Target, a PIN domain-containing protein from Cytophagales: MKPIIVVDANILMSALITQQGKIAFALLEASERYRLVSCHFLYVELFKHKDKLVKLSGLDEPDFLDFLLGILNRVEFQSESLLPVDVVNKARLLVADIDPRDIYYVALTIHLRARLWTGDRKLAEALQKKGISFLCSTADVLS

Starting binder, a nanobody (VHH): EVQLVESGGGLVQAGGSLRLSCVASGITVSSAFLAWYRQPPGNERDWVATIYRSTIKYADSVKGRFTVSRDNAKNTLYLQMNSLEPEDTATYYCWDLLNPIWGQGTLVTVSS

Computed backbone of the complex, before any changes:
Amino acid sequence: MKPIIVVDANILMSALITQQGKIAFALLEASERYRLVSCHFLYVELFKHKDKLVKLSGLDEPDFLDFLLGILNRVEFQSESLLPVDVVNKARLLVADIDPRDIYYVALTIHLRARLWTGDRKLAEALQKKGISFLCSTADVLS
Amino acid sequence: EVQLVESGGGLVQAGGSLRLSCVASGITVSSAFLAWYRQPPGNERDWVATIYRSTIKYADSVKGRFTVSRDNAKNTLYLQMNSLEPEDTATYYCWDLLNPIWGQGTLVTVSS
């Protein structure tokens, strides 16, 4: 059984913007060794930024959508409506004062007993001060 | 089964030229997101160029010197390298951006 890594919208957006970049590379390599999991809130974040992502990608929209579908095929999505309320509340207490957009990714990570892949050093440092160690970096995912 | 086989590397003098080939099977080069990467000795892999349909992108360090092309009938991706510099010394790999299969690569050594 492959271990689980939760990915947030920032990881996917980085891969979509720079298809040849280190994040995109790491995502594809990691998908062979890990179950990459996320929640449906990720789609909300992608849609919010769709026009910007297409522009920054350097692809026209049809080619961007082809790459997006290829990336999404590497990620398992789970409904955050199935997360226990106490787990969501714990996540909210951990990150609402840092970035409330991370609540569901953190809740999913806790629920699955997984690691959360993030490049957000501010989030990682803030959670470390709260005694939380389930975050991993791109370097950790590649090791 | 996807396979990517790189060839065409060798020893070349600075200022010289070399053409690398990547023969693909299990994917169709005309419809895949393909890239060239290189790994200098003792360093991480660096992106060189990407091709998908009509879109071609180059790293700044090779722009104007390297050209990507493909022969769809031979299912082959090419990298034409001109005005080679010692800093271009690396093992060169082709890569499917959506199907993480590495080939063995082909070594290019540029002597000064």
């Amino acid at each position: 059984m492959k271990p689980i890594i939760v990915v947030d919208a920032n990881i996917l957006m980085s891969a979509l913007i720079t298809q040849q970049g280190k994040i995109a590379f790491a995502l594809l390599e990691a998908s062979e060794r890990y179950r990459l999991v996320s929640c449906h809130f990720l789609y909300v974040e992608l849609f919010k930024h769709k026009d910007k992502l297409v522009k920054l990608s350097g692809l026209d929209e049809p080619d961007f959508l082809d790459f997006l579908l290829g990336i999404l095929n590497r990620v398992e999505f789970q409904s955050e409506s199935l997360l226990p309320v106490d787990v969501v509340n714990k996540a909210r207490l951990l990150v609402a004062d840092i970035d409330p957009r991370d609540i569901y990714y953190v809740a999913l990570t806790i629920h699955l007993r997984a690691r959360l892949w993030t490049g957000d050093r501010k989030l990682a440092e803030a959670l470390q001060k709260k005694g939380i160690s389930f975050l991993c970096s791109t370097a950790d995912v590649l090791s | 089964e996807v396979q990517l086989v790189e060839s065409g590397g060798g020893l070349v003098q600075a200022g010289g030229s070399l053409r690398l080939s990547c023969v693909a099977s299990g994917i169709t080069v005309s419809s895949a997101f393909l890239a060239w990467y290189r790994q200098p000795p003792g360093n991480e892999r660096d992106w060189v160029a990407t091709i998908y349909r009509s879109t071609i992108k180059y790293a700044d360090s090779v722009k104007g010197r390297f050209t990507v092309s493909r022969d769809n009938a031979k299912n082959t991706l090419y990298l034409q390298m001109n005005s080679l510099e010692p800093e271009d010394t690396a093992t060169y790999y082709c890569w499917d951006l959506l199907n993480p299969i590495w080939g063995q690569g082909t070594l290019v050594t540029v002597s000064s």

The site comprised helical target residues, including F25, L28, D63, D66, F67 and R74, and loop residues Q19, Q20 and G58 to D60. The binder engaged it through all three CDRs and part of its framework. Numbering is sequential along each chain, not by an antibody scheme. Nothing was measured: all structures and effects on binding were computed.

## Mutant 1: L97→V

In our computational screen, L97→V was predicted to weaken binding greatly. In CDR3, L97 had packed against target Q19. Valine is shorter and may not reach it, but the mutant had no reliable pose to confirm this.

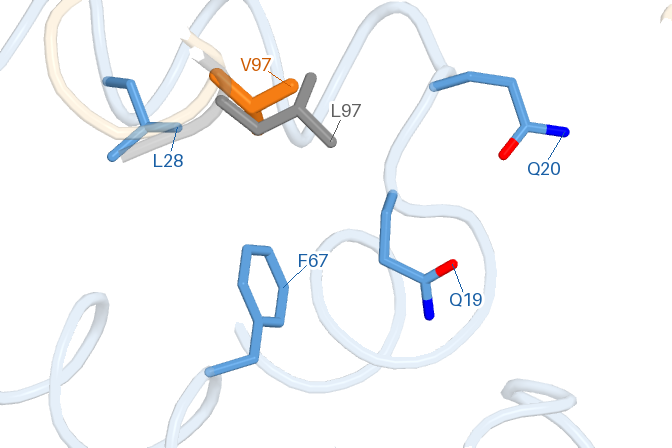
L97→V near target Q19, Q20, L28 and F67, with the old side chain gray, the new one orange and target residues blue. These views use one predicted model apiece and draw its polar contacts as dashes; only those that persist from model to model count as bonds in the text.

## Mutant 2: K57→E

Owing to K57→E, the modelled complex weakened sharply. In CDR2, K57 had hydrogen-bonded to target Q19 and the backbone of target S57. The mutant could not be placed confidently; glutamate cannot donate such bonds, a plausible cause.

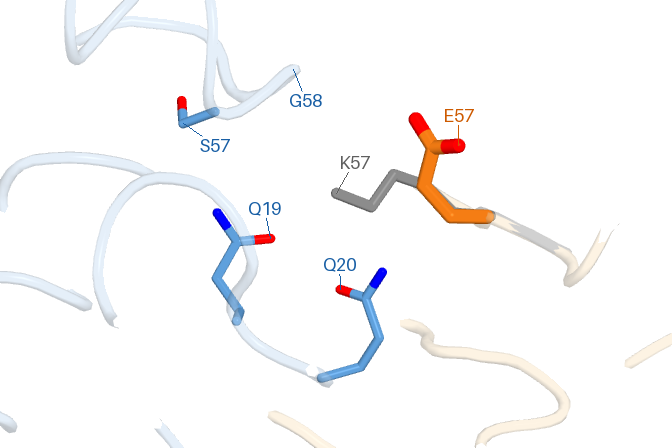
K57→E, laid onto the earlier pose, with target Q19, Q20, S57 and G58.

## Mutant 3: T50→V

As a result of T50→V, predicted affinity fell steeply. This CDR2 replacement exchanged a hydroxyl for a methyl and left no dependable pose. T50 had only grazed target Q20, so its contacts did not explain the loss.

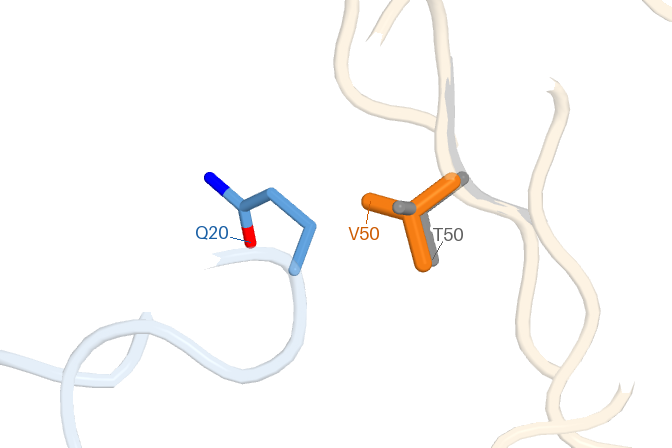
T50→V, laid onto the earlier pose, with target Q20.

## Mutant 4: Y52→H/L98→I

With Y52→H/L98→I in place, the binder was predicted to fall far short of the running best. Y52 (CDR2) had packed on target D63 and hydrogen-bonded to D66. L98 (CDR3) had rested against target F67, G70 and I71, its backbone bonding to R74. The mutant's pose was uncertain, and neither replacement could be singled out.

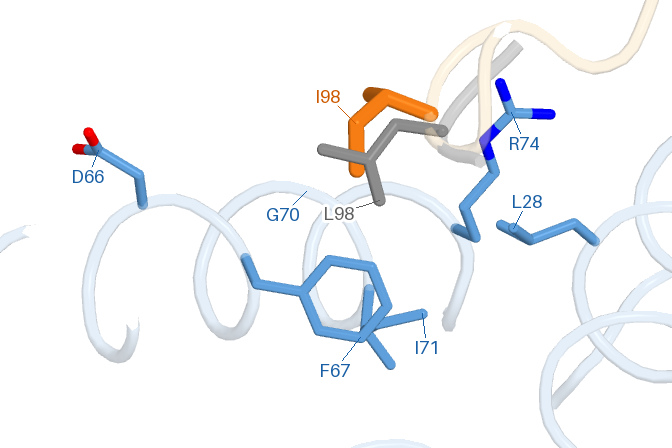
L98→I with target L28, D66, F67, G70, I71 and R74.

## Mutant 5: Y52→M

From what the model said, Y52→M likely enhanced binding, and it was carried forward. Methionine gave up the hydrogen bond to target D66 but packed against Q19 and L59 as well as D63. Binder S54 gained hydrogen bonds to target D60 and D63, while binder F33 left target L59. A flexible side chain may have let CDR2 settle closer than a ring allowed.

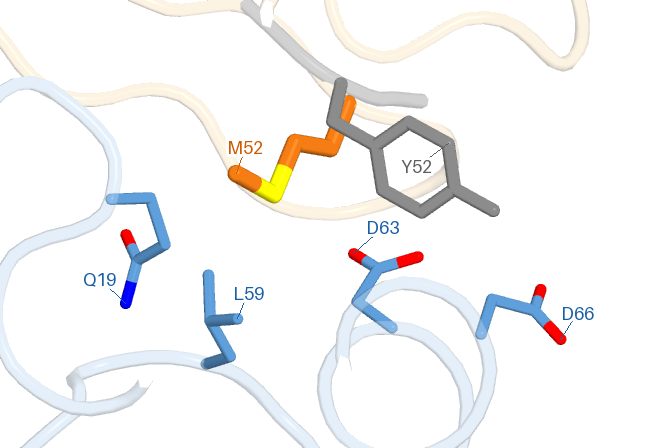
Y52→M with target Q19, L59, D63 and D66.

## Mutant 6: K57→Q/L98→I

K57→Q/L98→I, within the binding region, was predicted to disfavor binding. K57 had been hydrogen-bonding to target Q19 and Q20, whereas glutamine bonded only to the target S57 backbone. Isoleucine, branched nearer the backbone than leucine, lost target I71. Either change could have been responsible.

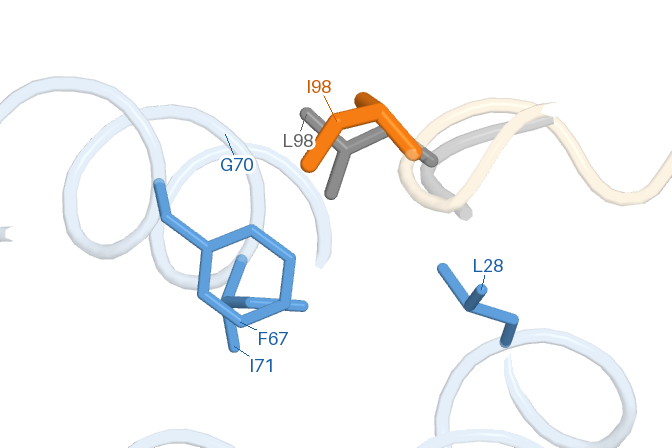
L98→I with target L28, F67, G70 and I71.

## Mutant 7: F33→Y/M52→F

In our screen, F33→Y/M52→F was predicted to weaken binding. In CDR1, Y33 added a hydrogen bond to target D66 but no longer packed on D63. F52 kept methionine's partners, while binder L97 lost target Q19. The effects of the two replacements could not be separated here.

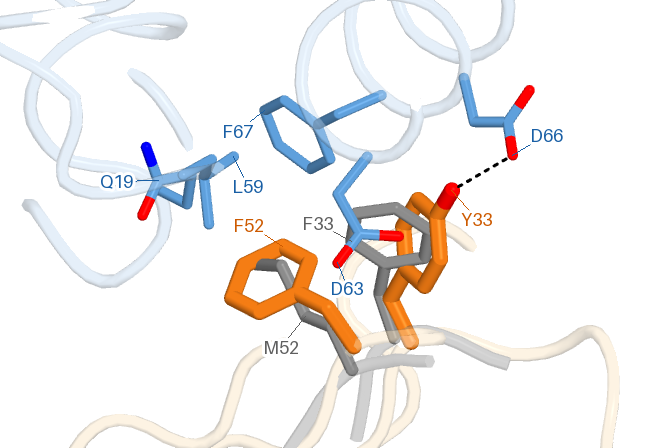
F33→Y/M52→F with target Q19, L59, D63, D66 and F67.

## Mutant 8: K57→R

Owing to K57→R, the modelled complex weakened. Arginine retained both the positive charge and the hydrogen bonds to target Q19 and Q20, so the contacts offered no explanation. Its bulkier tip may have fitted less well.

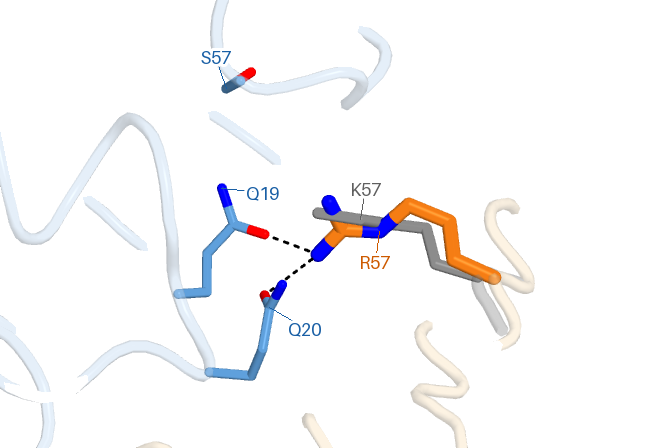
K57→R with target Q19, Q20 and S57.

## Mutant 9: P100→R

After P100→R, predicted affinity held roughly steady, and the replacement was not kept. This CDR3 arginine still packed on target L28 and added salt bridges to E29 and E32. However, binder L98 lost target I71 and binder W102 lost target F25, perhaps offsetting the gain.

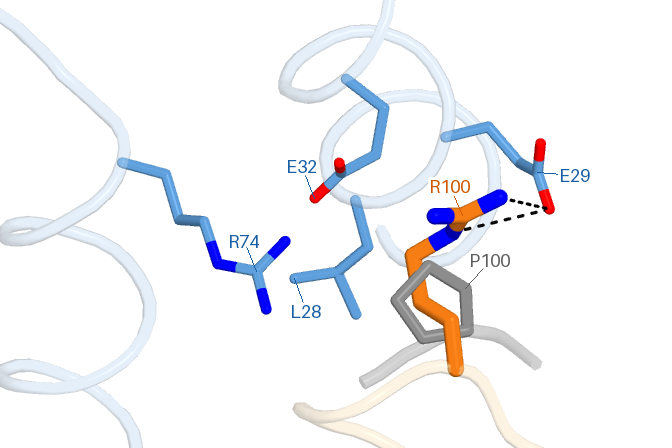
P100→R with target L28, E29, E32 and R74.

## Mutant 10: R53→K

With R53→K in place, the binder was predicted to outperform the running best and succeeded it. Both residues formed a salt bridge from CDR2 to target D66, so the contacts did not account for the improvement.

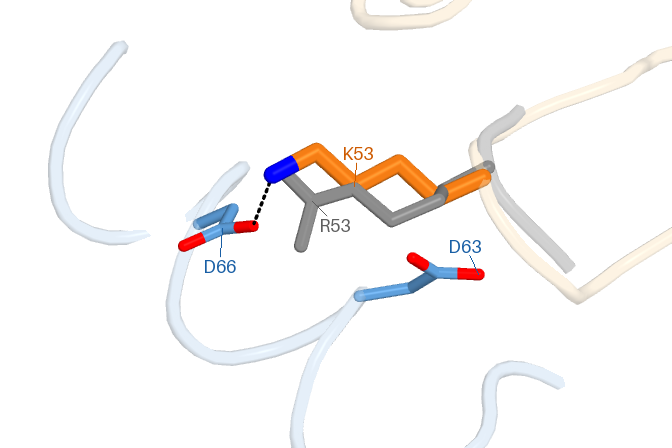
R53→K with target D63 and D66.

## Mutant 11: K57→L

According to the model, K57→L likely diminished binding greatly. Leucine could not reproduce lysine's hydrogen bonds to target Q19 and the S57 backbone, and merely brushed target S57 to L59. Binder M52 and L97 also traded target Q19 for F67, suggesting that lysine had helped position the interface.

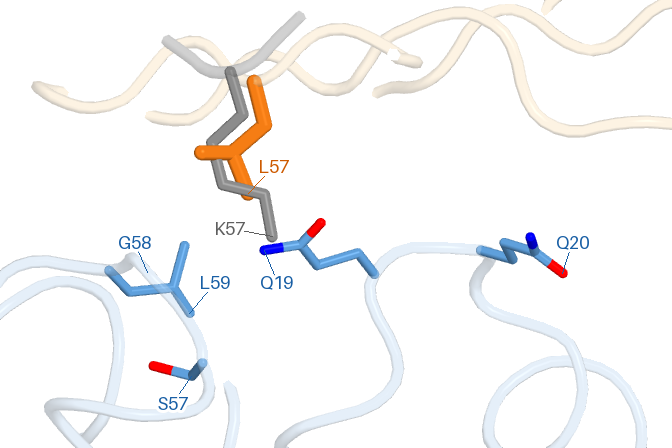
K57→L with target Q19, Q20, S57, G58 and L59.

## Mutant 12: M52→F

M52→F, this time alone, was predicted to disfavor binding. Phenylalanine packed on the same target residues, Q19, L59 and D63, but binder T55 lost its hydrogen bond to the target D60 backbone. As with tyrosine, a rigid ring seemed to suit this position less than methionine.

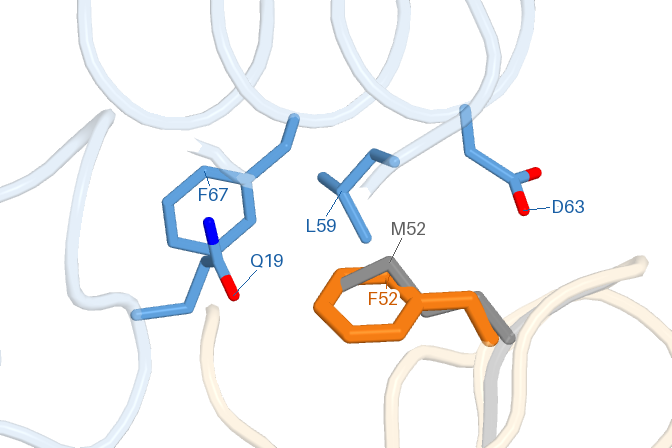
M52→F with target Q19, L59, D63 and F67.

## Mutant 13: F33→W/L98→Y

In our screen, F33→W/L98→Y was predicted to weaken binding severely. W33 extended its packing to target L59 and D63, but Y98 lost the hydrophobic target residues L28, F67 and I71. Binder Y37 also lost its bond to the target Q20 backbone, and binder M52 left target Q19 and D63. The larger rings may jointly have crowded the interface.

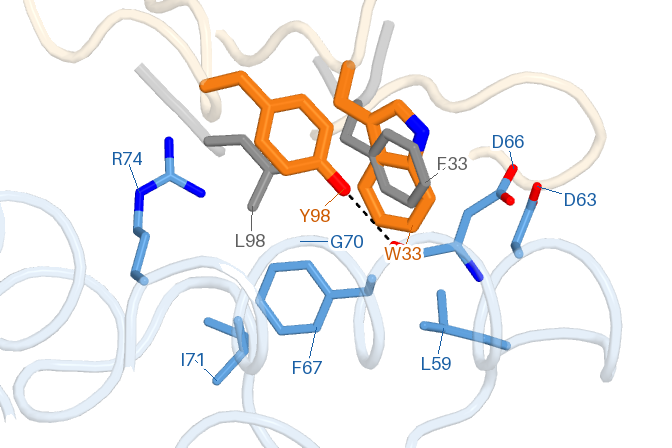
F33→W/L98→Y with target L59, D63, D66, F67, G70, I71 and R74.

## Mutant 14: K53→G

Owing to K53→G, the modelled complex weakened. The salt bridge to target D66 disappeared, as did hydrogen bonds from binder S54 to target D63 and from binder T55 to the target D60 backbone. Besides removing the charge, glycine may have loosened CDR2.

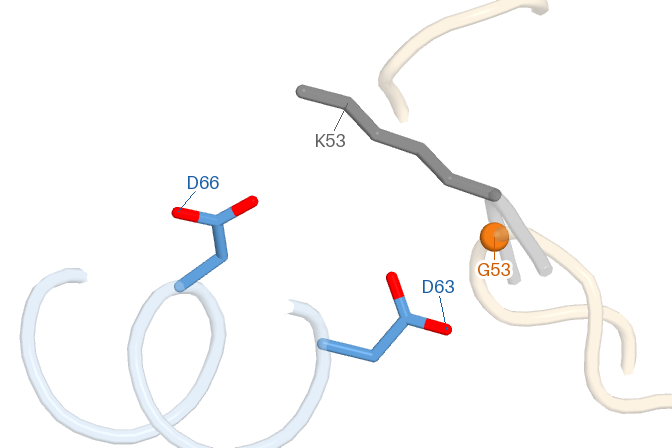
K53→G with target D63 and D66.

## Mutant 15: F33→H/S54→F

As a result of F33→H/S54→F, predicted affinity increased, and both replacements were carried forward. H33 hydrogen-bonded to target D66 while still packing on F67. In CDR2, F54 exchanged serine's side-chain hydrogen bonds for packing on target D60, P62 and D63. Binder K53 lost its salt bridge but gained a backbone bond to target D63. Histidine may have taken over as the partner of D66, although neither replacement was tested alone.

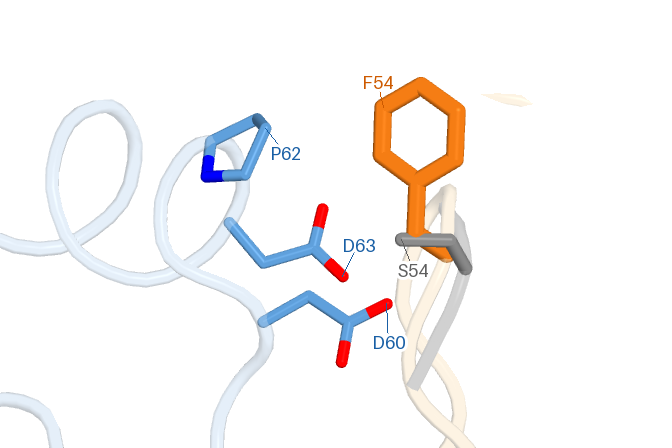
S54→F with target D60, P62 and D63.

## Mutant 16: K57→Q/L98→V

With K57→Q/L98→V in place, the binder was predicted to trail the running best by a wide margin. Q57 lost lysine's hydrogen bonds to target Q19 and S57, and the shorter V98 no longer reached target I71. Binder H33 also lost its bond to target D66. Both replacements may have contributed.

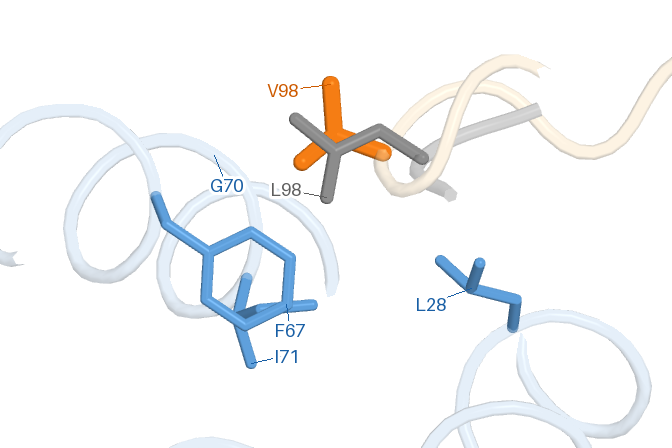
L98→V with target L28, F67, G70 and I71.

## Mutant 17: T55→R

From what the model said, T55→R likely diminished binding. In CDR2, threonine's hydroxyl had bonded to target D63 and the D60 backbone. Arginine lost these bonds and formed no salt bridge, suggesting that a short, well-placed donor mattered more here than charge.

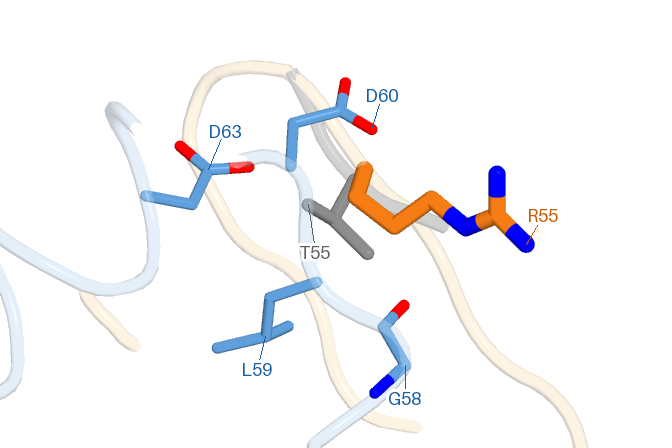
T55→R with target G58, L59, D60 and D63.

## Mutant 18: N99→Y

N99→Y, in CDR3, was predicted to have a roughly neutral influence on binding and was not kept. Both side chains made only glancing contact with target R74, consistent with a peripheral position.

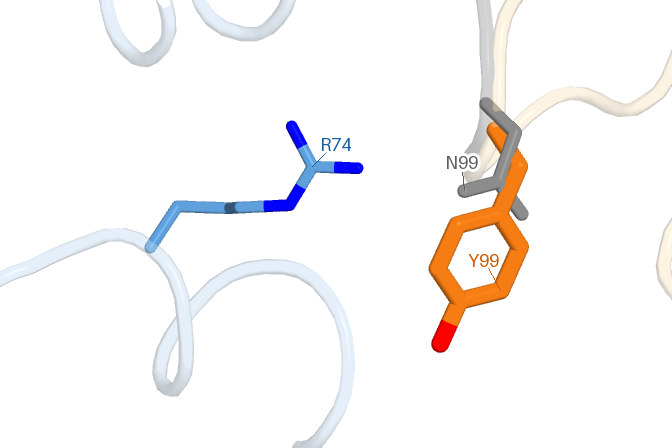
N99→Y with target R74.

## Final design and target preferences

The overall best was mutant 15, carrying F33→H/Y52→M/R53→K/S54→F. It had a confidently modelled interface and was predicted to bind far better than the starting nanobody.

Final sequence: EVQLVESGGGLVQAGGSLRLSCVASGITVSSAHLAWYRQPPGNERDWVATIMKFTIKYADSVKGRFTVSRDNAKNTLYLQMNSLEPEDTATYYCWDLLNPIWGQGTLVTVSS

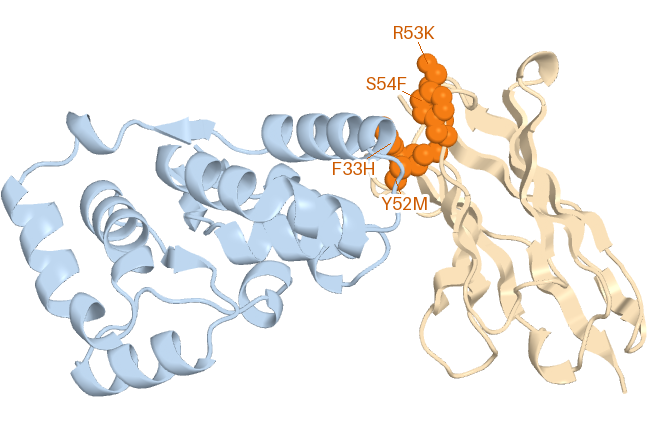
The final complex, with the target pale blue, the binder pale orange and side chains that differ from the start as orange spheres.

The predictions favored a CDR2 fitted closely to the target surface from L59 to F67: flexible methionine at binder position 52, lysine at 53 and threonine's hydroxyl at 55. They also favored H33, bonding to target D66, together with F54, lying against target P62. Binder position 57 needed lysine, facing target Q19 and S57; even arginine fared worse. In CDR3, leucine was preferred at 97, against target Q19, and apparently at 98, against target F67, G70 and I71, although 98 was never varied alone. Binder Y37 and W47 on target Q20, and W95 on target F25, completed the interface but were not varied.

The predictions argued against replacing binder K57 or L98, and against valine at 50 or 97, rings at 52, glycine at 53 and arginine at 55. Tyrosine at 99 and arginine at 100 were tolerated without benefit: although the target offered many acidic residues, added positive charge alone did not improve predicted binding.